Interviewer: The target is a DUF6415 family natural product biosynthesis protein from Streptomyces: MSTTARGIPDAEAGALPIDLAVMREAAARMPAEGGGAPLSDEDLETLRLQLREHLALLVPAVEAAADGLPEGGEARRSARAFVFAARAHLRLGRGDTRLVRLSVVRKLADSVRTLCGHLERMAAS

The starting minibinder is: SYRELYRELRRMKREVRRALRDARKDRDVADEMRDALMVLYDTINAVLDALADGRPENPDDDADVRWALGIILDDDIDRFRRIFDRYARR

Structure prediction before any mutation:
């Protein structure tokens, strides 16, 4: 088991590292504006599940980091608002038609991109 | 207040549910418009469920929740409006 420079092994034993590059690459398969390479229905479902797994890691990480920010500050409010948005998107089902399925995956991808940005900014402070 | 926000969302849910029911009965309504209404309806339900989990005992965070609602719903509403405008021109 490899440990990043930030992942102290004993304090974080069993915790999976968050790899922003991997998560951003997955989200890039569903661009915000649409377009991009067409995905088969099977690939779209695979991507949906992958993005949900990424959010399962990102949501608690961003929430925990936001708890360390000043109360009443804009950065804390923004992080908490997008954590709420991501949790709402995670409640969506797969979708019955292709248009609905695309919309669901786009929302998940948007949440992944947004939370990656929040985590990166908070780690750089 | 948190209670006012919850009532506003439930009102919006009822309006969208009615629109979706009417769109499903009308064979002339484009499938794309019905799907956009479905996405909006599903998203409102997801927001209501997330608010319920957030607990009523934290009502002082109403401004943060209202801002989050704007972020979540604006995309769906804008998408529906763009689709509606395309089909309303026929």
């Amino acid at each position: 088991m490899s440990t990043t420079a930030r992942g102290i092994p004993d304090a974080e034993a069993g915790a999976l590292p968050i790899d922003l590059a991997v998560m951003r690459e997955a989200a890039a398969r569903m661009p915000a504006e649409g377009g991009g390479a067409p995905l088969s229905d099977e690939d779209l479902e695979t991507l949906r599940l992958q993005l949900r797994e990424h959010l399962a890691l990102l949501v608690p990480a961003v929430e925990a980091a936001a708890d360390g920010l000043p109360e009443g500050g804009e950065a804390r409010r923004s992080a908490r608002a997008f954590v709420f948005a991501a949790r709402a998107h995670l409640r969506l089902g797969r979708g019955d038609t292709r248009l609905v399925r695309l919309s669901v995956v786009r929302k998940l991808a948007d949440s992944v991109r947004t939370l990656c940005g929040h985590l990166e900014r908070m780690a750089a402070s | 207040s948190y209670r006012e926000l919850y009532r506003e969302l439930r009102r919006m849910k009822r309006e969208v549910r009615r629109a979706l029911r009417d769109a499903r009965k009308d064979r002339d309504v484009a499938d794309e418009m019905r799907d956009a209404l479905m996405v909006l309806y599903d998203t409102i339900n997801a927001v209501l469920d997330a608010l319920a989990d957030g607990r009523p005992e934290n009502p002082d965070d109403d401004a943060d929740v209202r801002w989050a609602l704007g972020i979540i719903l604006d995309d769906d509403i804008d998408r529906f409006r763009r689709i509606f405008d395309r089909y309303a021109r026929r």

Designer: All structures and binding outcomes here come from scoring predicted interfaces, with nothing measured.

Interviewer: What does D35Q+V39M+D49E+D75N do to the binder?

Designer: In helix 2, D35 hydrogen-bonds to target T97 and lies against L99 and V100, V39 meets target V100 and S103, and D49 touches target R91. D75, in helix 3, has no steady partner. The variant badly underperforms the starting design in silico. No reliable complex emerges, so the cause is unclear.

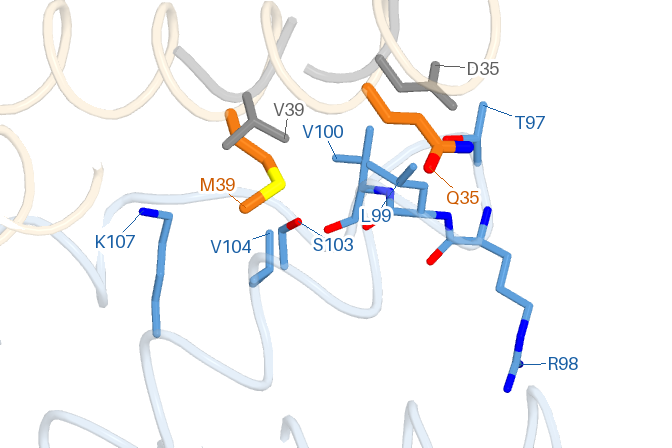
D35Q and V39M overlaid on the starting pose near target T97, L99, V100 and S103, with old side chains gray, new ones orange and target residues blue. Here and below, any dashes link polar atoms that lie close in one sampled model; some don't hold up in repeat predictions, and the text doesn't count them.

Interviewer: And D35H+L51M+D53N+D61S?

Designer: Besides D35, this changes L51, which rests on target F84, D53, which forms a salt bridge with target R91, and D61, which lacks a stable contact. The calculation strongly disfavors it and cannot place the binder with confidence. Removing acids facing an arginine-rich surface may contribute.

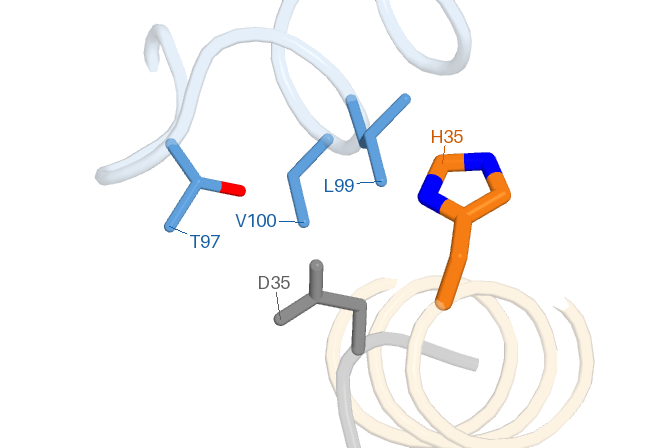
D35H beside target T97, L99 and V100.

Interviewer: What about D35L+V39T+A50F+I72V?

Designer: D35 and V39 cover the patch around target V100. A50 and I72 both touch target F84, with I72 also reaching A85. The set is predicted to be highly damaging, leaving no dependable pose. Leucine cannot make aspartate's hydrogen bond, and phenylalanine might crowd position 50, but neither is tested alone.

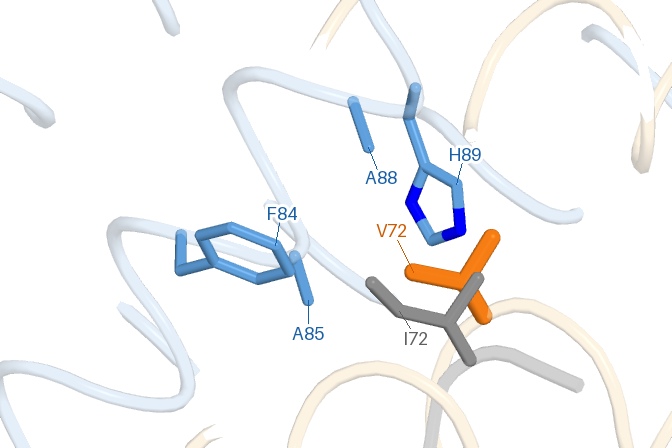
I72V among target F84, A85, A88 and H89.

Interviewer: Binder L51 sits on target F84, and binder R79 is near the like charge of target R106. How does L51H+R79S fare?

Designer: It underperforms severely in silico, and the binding mode becomes uncertain. Removing a repulsion should help in principle, so I suspect the polar histidine replacing a hydrophobic contact, though R79 could have a role of its own.

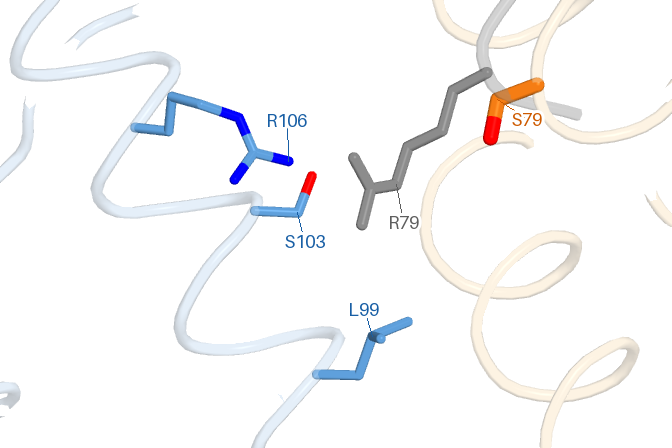
R79S near target L99, S103 and R106.

Interviewer: What happens with E32Q+D35N+T43S+D64F?

Designer: E32 leans on target L99, D35 bonds to target T97, T43 grazes target L92 and K107, and D64 pairs with target R77. The prediction is strongly deleterious, with no trustworthy placement. Every D35 replacement so far has fared badly, though always in company, so the starting design remains the incumbent.

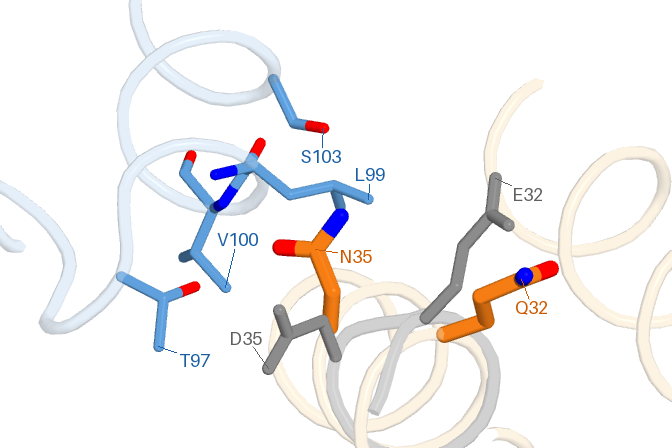
D35N and E32Q overlaid on the starting pose by target T97, L99 and V100.

Interviewer: A46 touches target A88, and W67 covers target S78 and A81. What comes of A46V+W67Q?

Designer: The pair is predicted to be neutral and is not kept. V46 meets target R91 and L92, Q67 retains only A81, and binder D49 slips off R91. Gains and losses may roughly cancel.

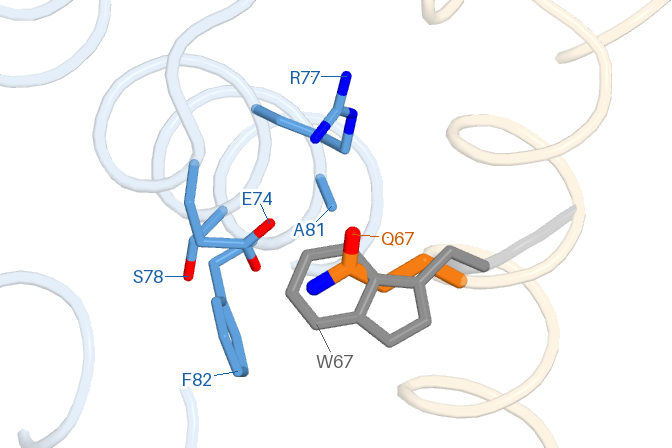
W67Q facing target R77, S78 and A81.

Interviewer: How about D49E+A50T+D60E+A68G?

Designer: D49 touches target R91, A50 target F84, and A68 target A81, while D60 has no regular partner. This variant outperforms the start in silico and becomes the incumbent.

Interviewer: What changes at the interface?

Designer: The longer E49 makes a salt bridge with target R91, and T50 hydrogen-bonds to that arginine while staying on F84. G68 only brushes target A81 and F84, binder V65 now reaches F84, and binder D64 switches its salt bridge from target R77 to R80. E60 lies near target E71, a like charge. Better pairing with R91 and a closer fit of helix 3 are plausible reasons, but the credit belongs to the set.

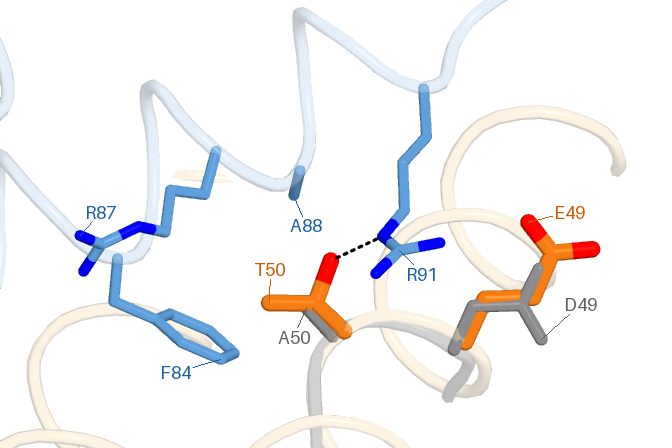
A50T and D49E near target F84, R87, A88 and R91.

Interviewer: From there, what does V16A+T43L+T50N+D53P do?

Designer: V16 is in helix 1, with no steady target contact, and T43 skims target L92 and K107. T50 and D53 both hold target R91. The calculation heavily disfavors the variant and yields no credible pose. Proline removes a charge and can disrupt a helix, making it one suspect among several.

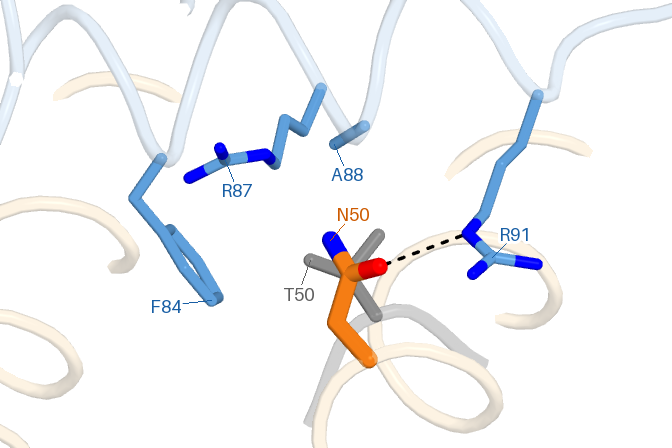
T50N beside target F84 and R91.

Interviewer: L51 lies on target F84, and D76 forms a salt bridge with target K107. What of L51F+D76E?

Designer: It is predicted to be very damaging. E76 keeps the bridge and packs against K107, and binder D64 regains target R77, but F51 has no stable contact with the target. The ring may fit poorly where leucine sat, although the longer acid could also shift the binder.

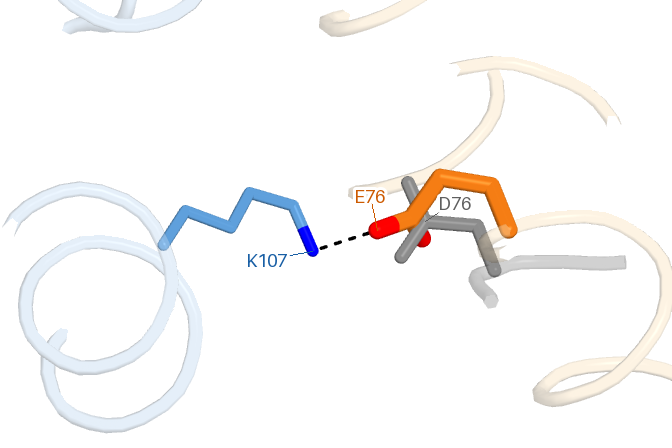
D76E with target K107.

Interviewer: And V39I+V65I, each adding a carbon?

Designer: V39 contacts target V100 and S103, and V65 contacts target F84. The pair underperforms the incumbent in silico. Both isoleucines keep those partners, but binder I72 loses F84. Extra bulk may nudge the helices out of their best fit.

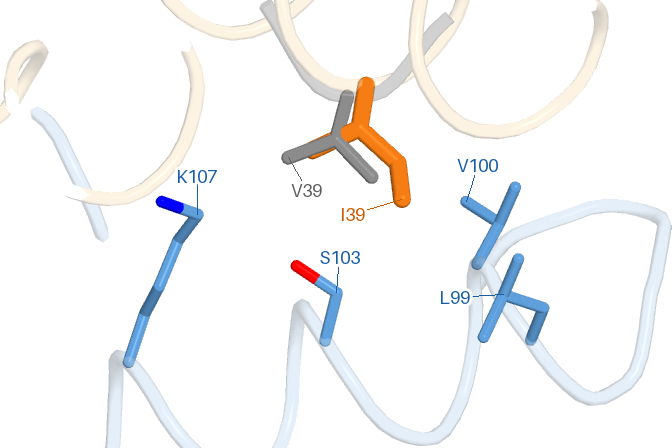
V39I near target V100 and S103.

Interviewer: What is the outlook for D64E+L69E?

Designer: D64 lies against target R77 and R80, forming a salt bridge with R80, and L69 lightly touches target F84. The changes are predicted to be sharply deleterious, and the pose is no longer reliable. A charge at 69 probably suits neither the aromatic neighbor nor the binder's own packing, though D64E may share the blame.

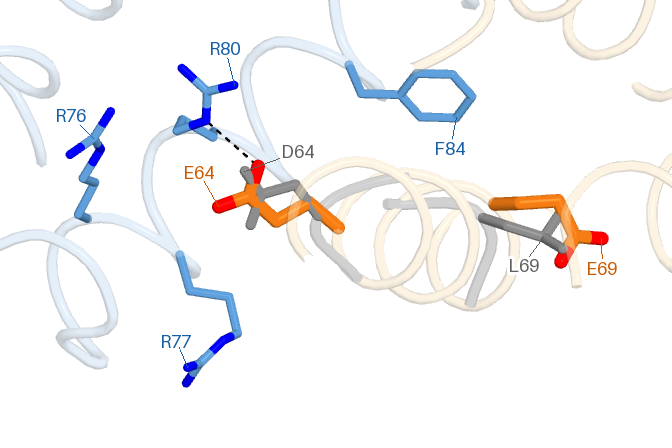
D64E and L69E near target R77, R80 and F84.

Interviewer: How does the binder take L51W+D61Y+G68I+I71F?

Designer: In the incumbent, L51 meets target F84, D61 pairs with target R80, G68 skims target A81 and F84, and I71 rests on target F82. The variant is disfavored by the calculation. Y61 and I68 pack on F84, I68 also on A81, and F71 stays on F82, but W51 hardly reaches F84. Both salt bridges to R80 go, as binder D64 returns to target R77. The added hydrophobic contact apparently does not cover those losses.

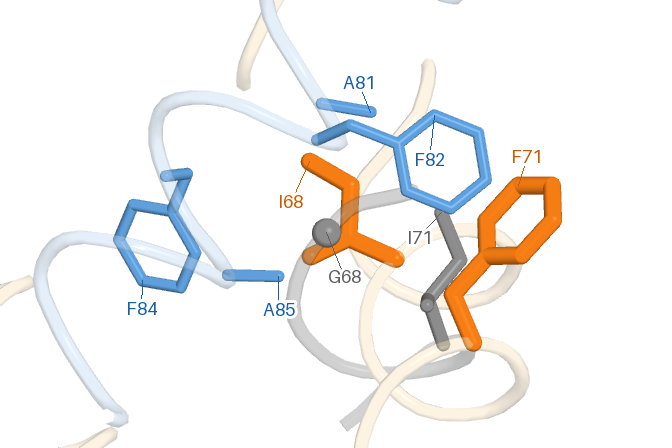
G68I and I71F against target A81, F82 and F84.

Interviewer: What about G68R+I71V, at that same glycine and the isoleucine on target F82?

Designer: It underperforms by a wide margin in silico. V71 still touches F82. R68 packs on target A81 and F84 but brings positive charge close to target R80, which binder D64 releases. Both variants with a large residue at 68 lose that bridge, suggesting that space there is limited.

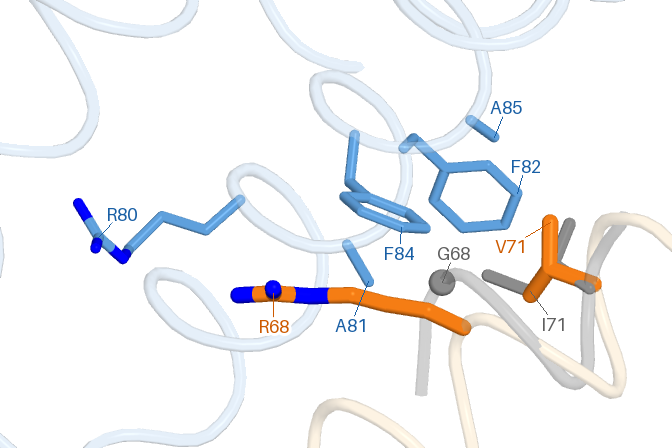
G68R and I71V near target R80, A81, F82 and F84.

Interviewer: V47 and I72 both contact target F84, and I72 also A85. What does V47L+I72V give?

Designer: It is predicted to be beneficial and takes over as the incumbent. L47 spans target F84 and A88, while V72 sits on target A85 and H89. Binder I71 gains target A81, and binder A46 leaves A88. Growing one side chain while trimming the other may match this surface better. I72V was also in an earlier losing set, so that result said little about it individually.

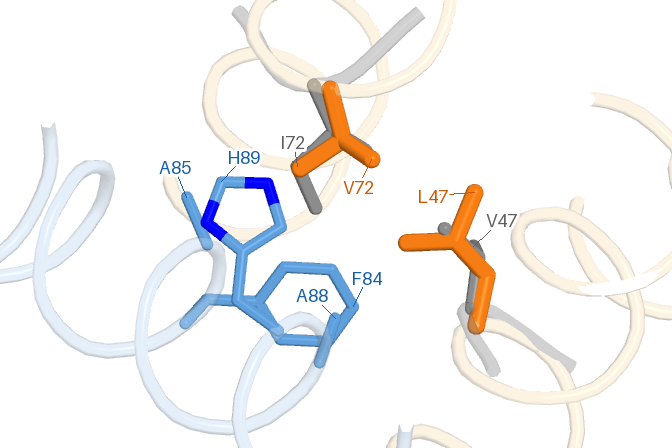
I72V and V47L around target F84, A85, A88 and H89.

Interviewer: How does A46L+W67H compare with that?

Designer: A46 now touches target R91 and L92, and W67 stretches over target R77, S78 and A81. The calculation disfavors the pair markedly. L46 keeps the same partners, H67 holds only A81, and binder D75 comes near target D110, another acid. Lost tryptophan coverage may matter, but glutamine there was tolerated alongside A46V in the starting design, so crowding by leucine is also possible.

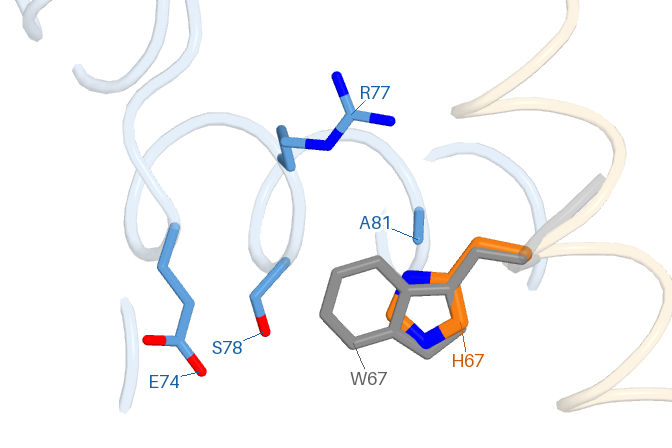
W67H facing target R77, S78 and A81.

Interviewer: And T43W+A46E+D61Q+I71M?

Designer: T43 just reaches target L92 and K107, A46 adjoins target R91 and L92, D61 pairs with target R80, and I71 covers target A81, F82 and A85. The combination is predicted to be severely damaging, with no convincing complex. Bulk at 43 and 46 or the lost acid at 61 could each be responsible.

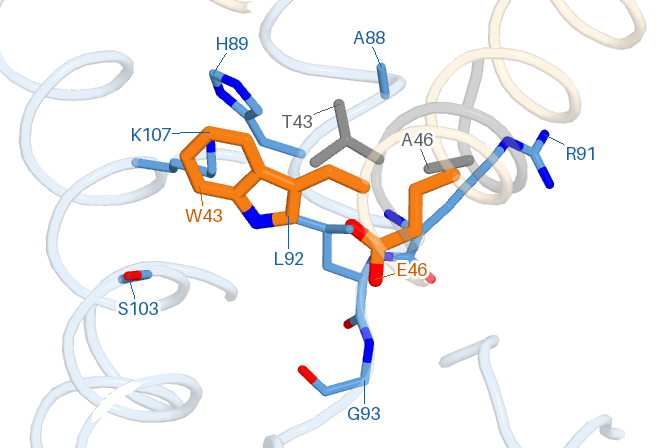
T43W and A46E overlaid on the incumbent's pose near target R91, L92 and K107.

Interviewer: T43 makes only glancing contact with target L92 and K107, as L69 does with target F84. What about T43S+L69I?

Designer: That is predicted to be advantageous, and both mutations enter the incumbent. S43 hydrogen-bonds to K107 and I69 packs against F84, although binder E32 loses target L99. Dropping a methyl may let the hydroxyl turn toward the lysine, while isoleucine's branching may suit the ring. Their contributions cannot be separated.

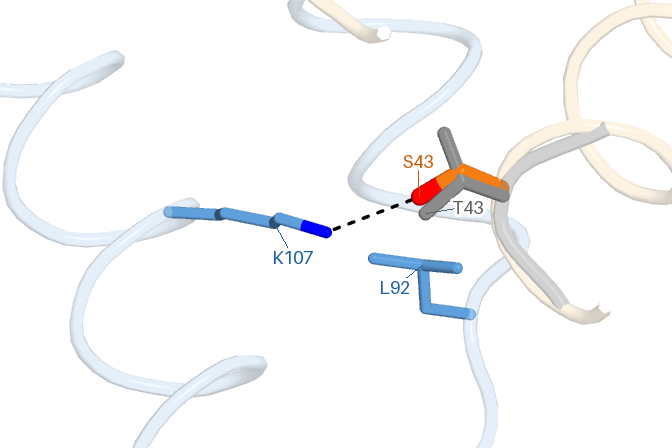
T43S with target L92 and K107.

Interviewer: What does D28R+V65I do?

Designer: D28 is in a loop with no steady target partner, and V65 touches target F84. The pair is predicted to be tolerated, with no real gain, so the incumbent stays. R28 finds no partner either, and I65 keeps F84. This hints that V39I drove the earlier V39I+V65I loss, though the background differs.

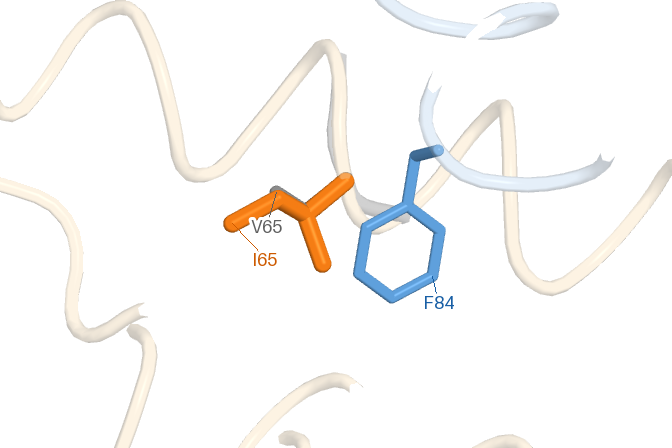
V65I beside target F84.

Interviewer: Which design comes out best overall?

Designer: The one carrying T43S+V47L+D49E+A50T+D60E+A68G+L69I+V72 in place of I72. It far outperforms the start in silico, with a confidently modelled interface. Its sequence is: SYRELYRELRRMKREVRRALRDARKDRDVADEMRDALMVLYDSINALLETLADGRPENPEDDADVRWGIGIVLDDDIDRFRRIFDRYARR

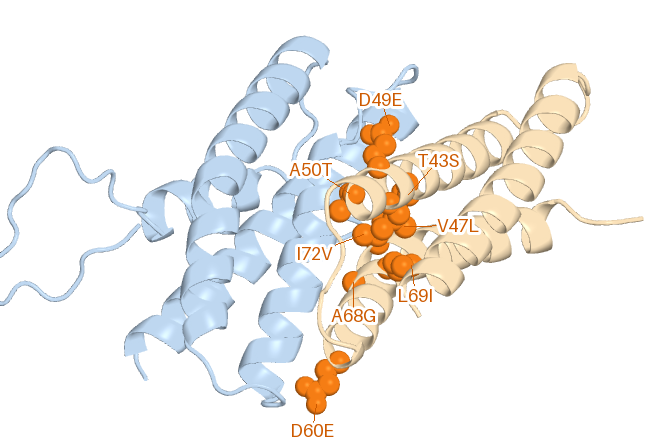
The final complex, with the target pale blue, the binder pale orange and side chains that differ from the start as orange spheres.

Interviewer: So what does this target want from a binder?

Designer: The predictions favor medium-sized aliphatic side chains around target F84, supplied by binder L47, L51, V65 and I69. Binder I71 and V72 extend that surface across target A81, F82, A85 and H89, with W67 lying over target R77, S78 and A81.

Around this center, they favor acids and hydroxyls facing the target's positive charges. Binder E49, T50 and D53 engage target R91, binder D61 and D64 engage target R80, and binder S43 and D76 engage target K107. At the patch around target T97 and V100, the best design keeps its hydrogen-bonding D35 and compact V39.

The calculation disfavors variants that replace D35, D53 or L51, put large residues at binder 43, 46 or 68, or place a charge at 69. Those mutations all come with others, so the warnings are inferences. Overall, the predictions favor modest adjustments of shape that keep the target's arginines paired.